The target is a helicase associated domain-containing protein from Streptomycetaceae, possibly a single domain of it.

Target sequence: APLGAFERGVAALAQYKAREGSVTVPRGHVERLEDGSEVKLGVFLSNSKSRRAKLTADRLQALAGLGLEWAAQEGAA

Starting nanobody sequence: DVQLQASGGGSVQAGGSLRLSCVASQNISRFYLLGWYRQVPGSQRERVALIVLDETDYAGSVEGRFTISRDNAKNSIYLQMNNLKPEDSAVYYCRAEGRNQYWGQGTQVTVSS

Folding the sequences together gives this model.
Amino acid sequence: APLGAFERGVAALAQYKAREGSVTVPRGHVERLEDGSEVKLGVFLSNSKSRRAKLTADRLQALAGLGLEWAAQEGAA
Amino acid sequence: DVQLQASGGGSVQAGGSLRLSCVASQNISRFYLLGWYRQVPGSQRERVALIVLDETDYAGSVEGRFTISRDNAKNSIYLQMNNLKPEDSAVYYCRAEGRNQYWGQGTQVTVSS
């Protein structure tokens, strides 16, 4: 089955980080995945941050593990 | 530092099966992306199968024939390859990613028609 939208966002962030060395992604950035599809990565990150309280613990841990400081803050879960 | 050790490659006739294994030196539950990639000489490395947060994704050319799985207790990632075709011949690399990206050393798969 194809990846869900959140999982595509995680894959896109991981790809961006590997290439750029940073998880600071411009607001309008679009990341092209290996299958040619595109992810609006800047929007994905902005939406994830604003909806932080609705993220499951495993999703929040994934974003924190990739290096997003706002996802690692105490009280997140 | 994490090391990934890939194994299980070999030679097989078309229609055959192989199971690739990748053993990590650390607990794989900390990785949010696990996968298998393959590469033939002169080509870019291509995605074969991924696990991202317990969801799987496959390249169209292998869908229905290959299955990626993980066993956290054994710190292992697997690729079950059924109904192999000559175009599946390649070096197969496992991948794990969390805060850092790690790759296995590769294992050769050769499929004869």
């Amino acid at each position: 089955a194809p990846l869900g939208a959140f999982e595509r966002g995680v894959a896109a962030l991981a790809q961006y980080k590997a290439r750029e060395g940073s998880v600071t992604v411009p607001r309008g950035h679009v990341e092209r995945l290996e299958d040619g599809s595109e992810v609006k990565l800047g929007v994905f990150l902005s939406n994830s941050k604003s909806r932080r309280a609705k993220l499951t613990a495993d999703r929040l841990q994934a974003l924190a593990g990739l290096g997003l400081e706002w996802a690692a803050q105490e009280g997140a879960a | 530092d994490v090391q990934l050790q890939a194994s299980g490659g070999g030679s097989v006739q078309a229609g055959g099966s192989l199971r690739l294994s990748c053993v990590a030196s650390q607990n794989i539950s900390r990785f949010y992306l696990l996968g298998w990639y393959r590469q033939v000489p002169g080509s870019q490395r291509e995605r074969v199968a991924l696990i991202v947060l317990d969801e799987t994704d496959y390249a169209g050319s292998v869908e229905g024939r290959f299955t990626i799985s993980r066993d956290n207790a054994k710190n292992s990632i697997y690729l079950q390859m059924n109904n192999l075709k000559p175009e599946d011949s390649a070096v197969y690399y496992c991948r794990a990613e969390g805060r850092n990206q790690y790759w296995g050393q590769g294992t050769q798969v050769t499929v004869s028609s």

Every structure and binding outcome here is a computed prediction, not a measurement.

What does Q101L, in the binder's CDR3, do to the starting design?

Prediction: It is expected to be neutral. Glutamine only grazes the target's A18, and leucine does the same, so a more hydrophobic side chain probably finds little to bury here. The starting design remains the best design so far.

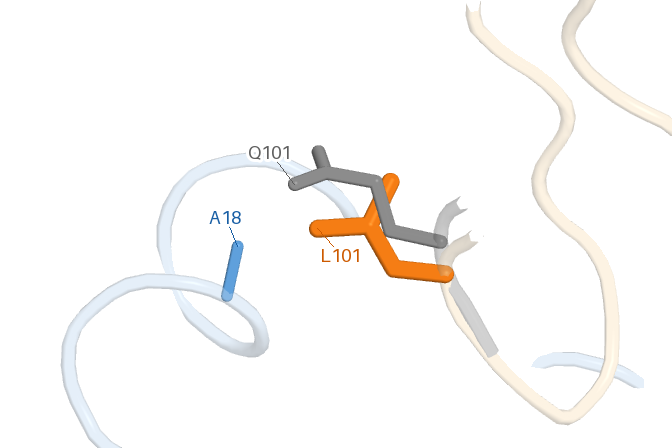
Q101L beside target A18, with the old side chain in gray, the new one in orange and the target in blue. In every panel, a dashed line is a polar contact in that particular model; the description keeps to bonds found in a majority of the models.

What happens when V52I adds a carbon to a side chain in CDR2?

Prediction: Computed affinity decreases, and valine stays. V52 rests against the target's L3, E7 and V10, whereas the isoleucine design cannot be placed reliably on the target. Both residues are hydrophobic and beta-branched, which suggests that the problem is size.

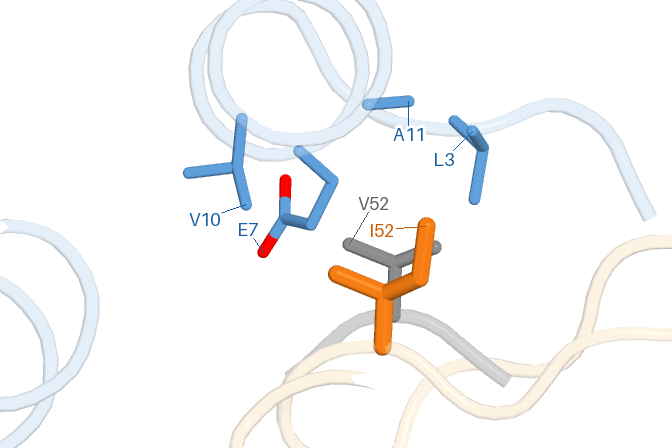
V52I with target L3, E7, V10 and A11.

How does the neighbouring CDR2 position respond to L53E?

Prediction: This design is a poorer predicted binder and is dropped. Leucine lies against the target's F6, E7 and A62; with glutamate, the binding arrangement becomes uncertain. A carboxylate is probably ill suited to a largely nonpolar patch that already has the negative E7 beside it.

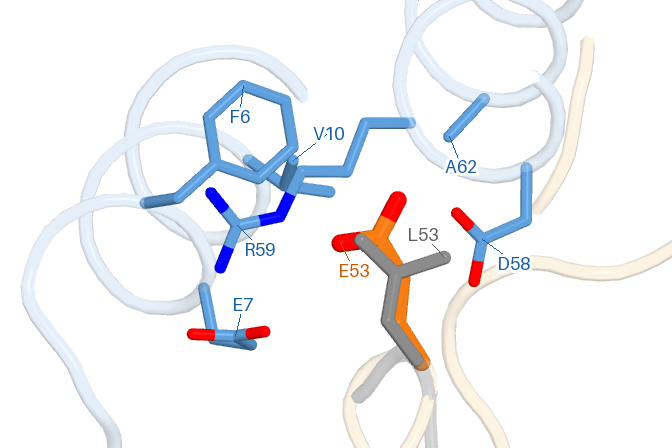
L53E laid onto the earlier design's pose, with target F6, E7, V10, D58, R59 and A62.

What comes of trading charge for a hydrophobic side chain in CDR3, with R99L?

Prediction: The substitution is predicted to be deleterious in this design, so arginine stays. The backbone of R99 hydrogen bonds to the backbone of the target's G65, while the leucine design yields no dependable complex. Leucine has the same backbone groups, so that contact does not explain the result.

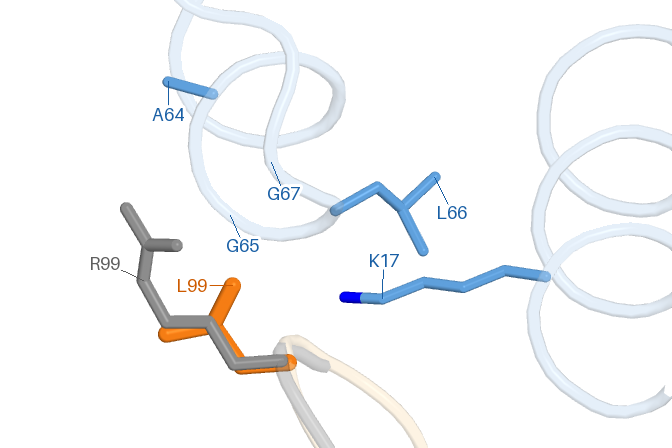
R99L with target K17 and A64 through G67.

What if D54R reverses a charge in CDR2?

Prediction: Modelled affinity increases. Aspartate has no consistent partner on the target, but arginine forms a salt bridge with D58, on a target helix. The longer, positive side chain seems to reach an acidic group that aspartate could only repel. D54R is carried forward.

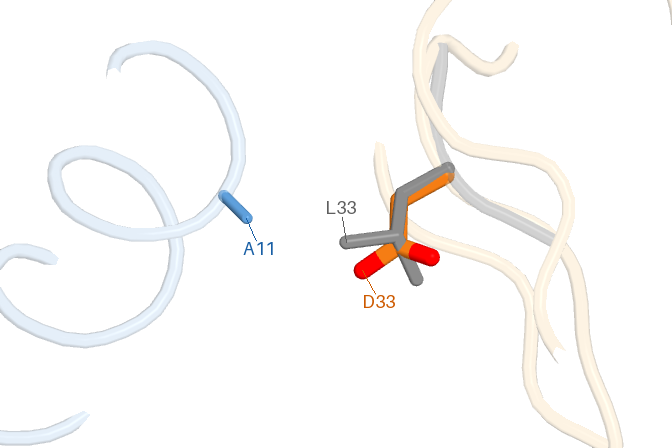
L33D laid onto the earlier design's pose, with target A11.

That substitution, D54R, follows one other attempt on the unmodified starting design: what does L33D, in CDR1, do there?

Prediction: L33D is predicted to be damaging and is dropped. The binder's L33 brushes the target's A11, and with aspartate the complex is poorly defined. A charged group probably gains nothing beside alanine to repay the water it gives up. The best design so far is therefore the starting sequence with D54R alone.

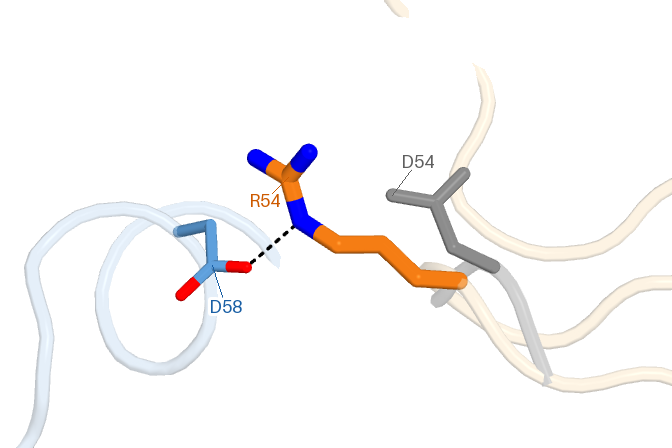
D54R with target D58.

With R54 in place, how does the CDR3 charge reversal R99D fare?

Prediction: Computed affinity decreases sharply, and the substitution is discarded. R99 uses its backbone to hydrogen bond with the target's K17 and G65; the aspartate design has no well-defined placement. The nearby lysine might seem to invite an acid, but a short, charged side chain may be costly to hold so close to the target's backbone.

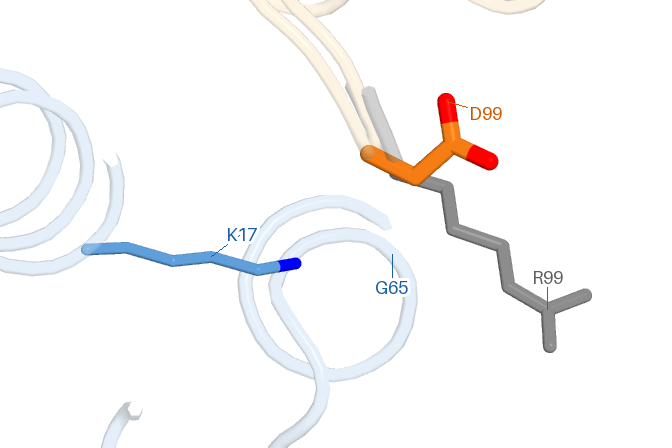
R99D with target K17 and G65.

What follows from putting a positive charge at CDR2 position 57, with D57R?

Prediction: The design is a far poorer predicted binder, so aspartate stays. D57 sits against the target's L3, and with arginine no trustworthy arrangement emerges. Although the target's acidic E34 and D35 are nearby, arginine may be too large for the space.

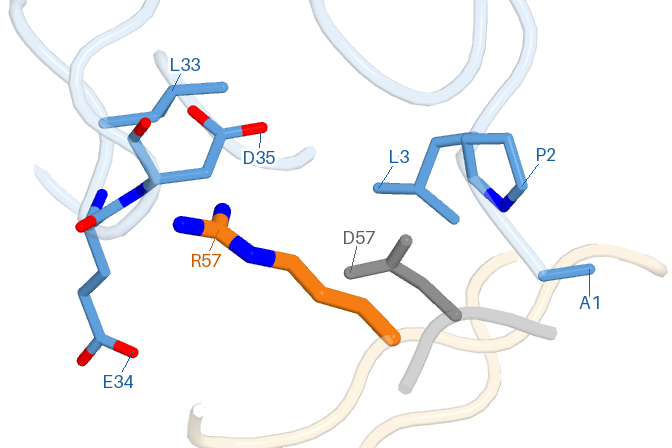
D57R with the target's A1, P2, L3, L33, E34 and D35.

How does an aromatic ring in CDR2, from L53Y, affect the design?

Prediction: It is predicted to be strongly deleterious, and leucine is retained. L53 contacts the target's F6 and E7, while the tyrosine design cannot be positioned with confidence. Aromatic rings can stack, but this site probably lacks room for a rigid ring with a polar tip.

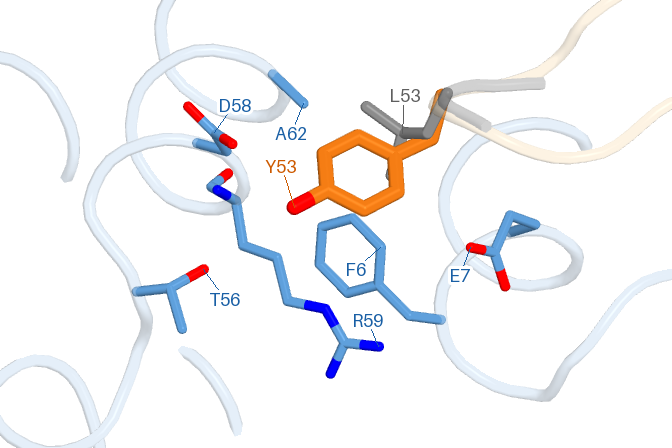
L53Y with target F6, E7, D58, R59 and A62.

What is the effect of shortening a CDR1 side chain with L33V?

Prediction: The substitution is predicted to be advantageous. In the best design so far, the binder's L33 leans on the target's A11; valine instead meets A14, about a turn along the same helix. A compact side chain that stays nonpolar, unlike aspartate, appears to fit this alanine surface better. L33V joins D54R.

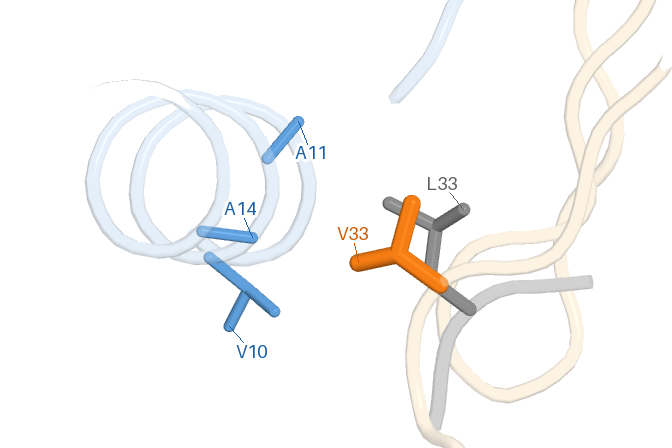
L33V with target V10, A11 and A14.

Next door in CDR1, what does Y32R do?

Prediction: Modelled affinity decreases steeply, so tyrosine stays. Y32 lies across the target's Q61, A62 and G65, and the arginine design has no reliable binding mode. Alanine and glycine leave a shallow helical surface that likely suits a flat ring better than a flexible, charged chain.

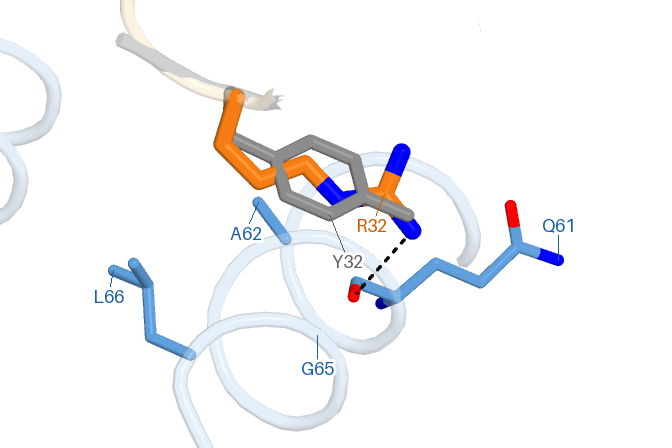
Y32R with target Q61, A62, G65 and L66.

How does a branched hydrocarbon side chain fare in CDR2, with D57I?

Prediction: It is expected to be highly damaging and is not kept. Isoleucine touches the target's L3 just as aspartate does, so the contacts leave the loss unexplained. A hydrophobic neighbour is evidently not enough reason to make a position hydrophobic.

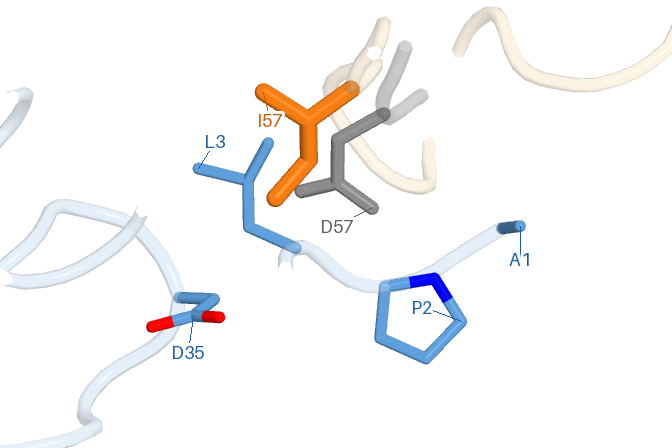
D57I with target A1, P2, L3 and D35.

What does V52F make of the CDR2 valine's site?

Prediction: The design is a much poorer predicted binder, and valine stays again. V52 nestles among the target's L3, E7 and V10; with phenylalanine, the binder's position is uncertain. Together with V52I, this points to a tight site where more bulk costs more.

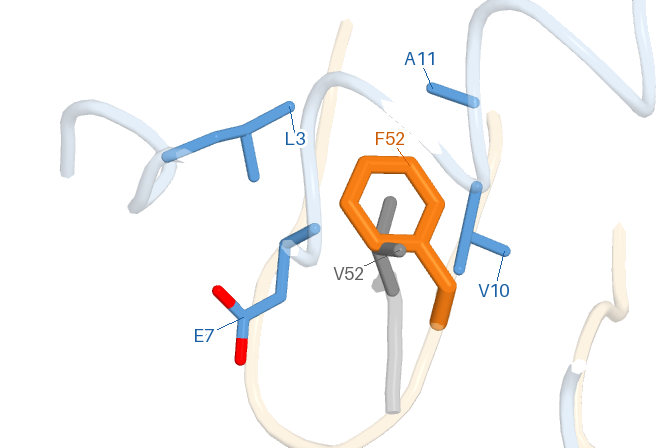
V52F with target L3, E7, V10 and A11.

What happens when E55L removes a negative charge from CDR2?

Prediction: Computed affinity decreases, so glutamate is retained. E55 lies against the target's like-charged E7, but it also hydrogen bonds to the backbone of G4. Leucine contacts L3 and E7 and gives up that bond, while the binder's T56 gains a backbone hydrogen bond with the target's A1. The G4 bond seems to be worth more than these gains and the relief from repulsion.

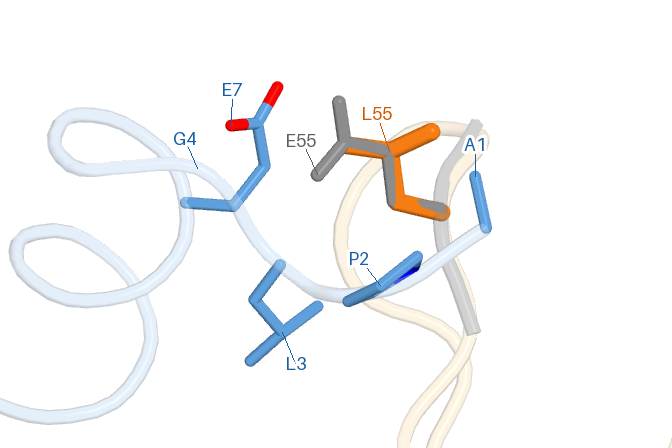
E55L with target A1, P2, L3, G4 and E7.

How does CDR2 position 57 respond to an aromatic residue, with D57F?

Prediction: The substitution is predicted to be severely deleterious and is dropped. Aspartate's contact with the target's L3 gives way to an ill-defined complex. Phenylalanine may be too bulky, too nonpolar or both for this spot near the start of the target chain.

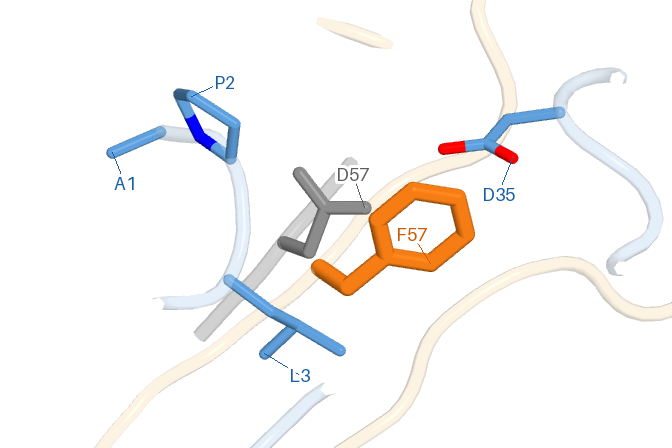
D57F with target A1, P2, L3 and D35.

What does R99L do in CDR3 of the design carrying V33 and R54?

Prediction: It is predicted to be strongly beneficial and is carried forward. Leucine keeps arginine's backbone hydrogen bonds with the target's K17 and G65, and the differences appear elsewhere. The binder's Y32 gains a hydrogen bond to the target's Q61 while losing contact with G65, and the binder's L53 now also meets the target's D58 and R59.

Leucine may let the whole interface settle a little differently. The same substitution lowers predicted affinity in the starting design, so its value appears to depend on D54R, L33V or both; these designs cannot tell which.

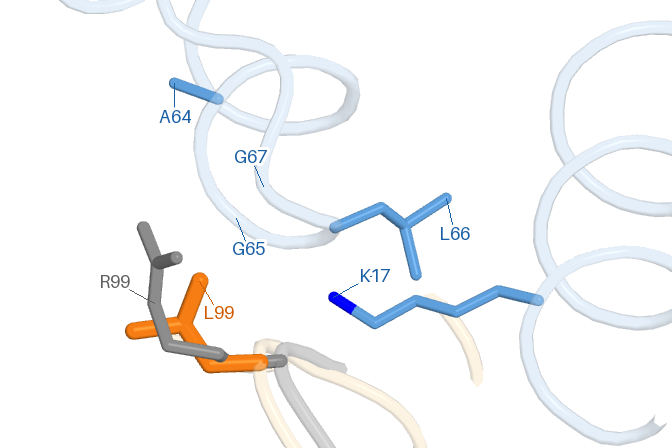
R99L with target K17, A64, G65, L66 and G67.

What about an uncharged amide in CDR2, with D57Q?

Prediction: It is expected to be tolerated, with little change either way, and the best design so far keeps aspartate. Glutamine preserves the contact with the target's L3 and adds a hydrogen bond to D35. The binder's E63 gains a hydrogen bond to the backbone of the target's A1, while its R47 loses a backbone hydrogen bond to the target's E34. These changes may roughly cancel, and the negative charge at position 57 seems dispensable.

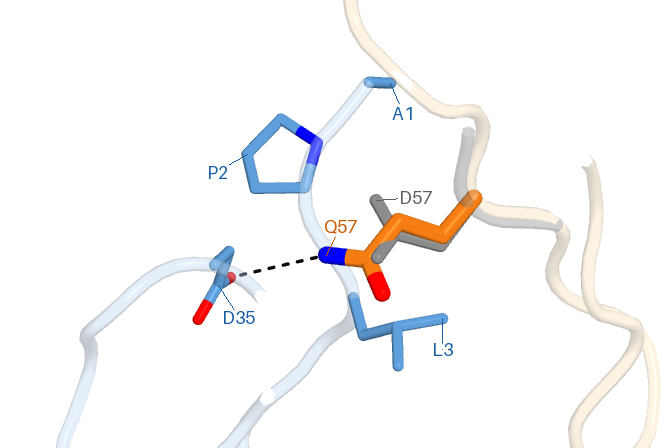
D57Q with target A1, P2, L3 and D35.

The best design overall combines L33V, D54R and R99L. It is a far better predicted binder than the starting nanobody, and its interface is modelled with confidence.

Final sequence: DVQLQASGGGSVQAGGSLRLSCVASQNISRFYVLGWYRQVPGSQRERVALIVLRETDYAGSVEGRFTISRDNAKNSIYLQMNNLKPEDSAVYYCRAEGLNQYWGQGTQVTVSS

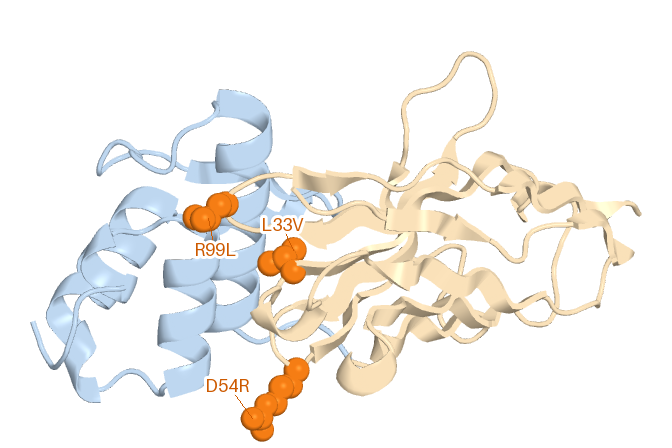
The whole final complex, with the target in pale blue, the binder in pale orange and the side chains of V33, R54 and L99 as orange spheres.

What, then, does this target want from a binder? The predictions favor closely fitted aliphatic side chains in CDR2: V52 against the target's L3, E7 and V10, and L53 against its F6, E7, D58, R59 and A62. Around these they favor polar residues, with a positive R54 pairing with the target's D58, E55 bonding to the backbone of its G4, and aspartate or glutamine at binder position 57 beside its L3. The framework's R47, never varied, adds a salt bridge with the target's E34.

In CDR1, they favor the ring of Y32 on the target's Q61 and A62, and a small, nonpolar V33 on its A14. In CDR3, position 99 holds the target's K17 and G65 through its backbone, with leucine preferred once V33 and R54 are present.

They disfavor extra bulk at binder positions 52 and 53, acids at 33, 53 and 99, arginine at 32 and 57, and hydrophobic replacements at 55 and 57. They also suggest that a rejected substitution can deserve another try after the rest of the interface has changed.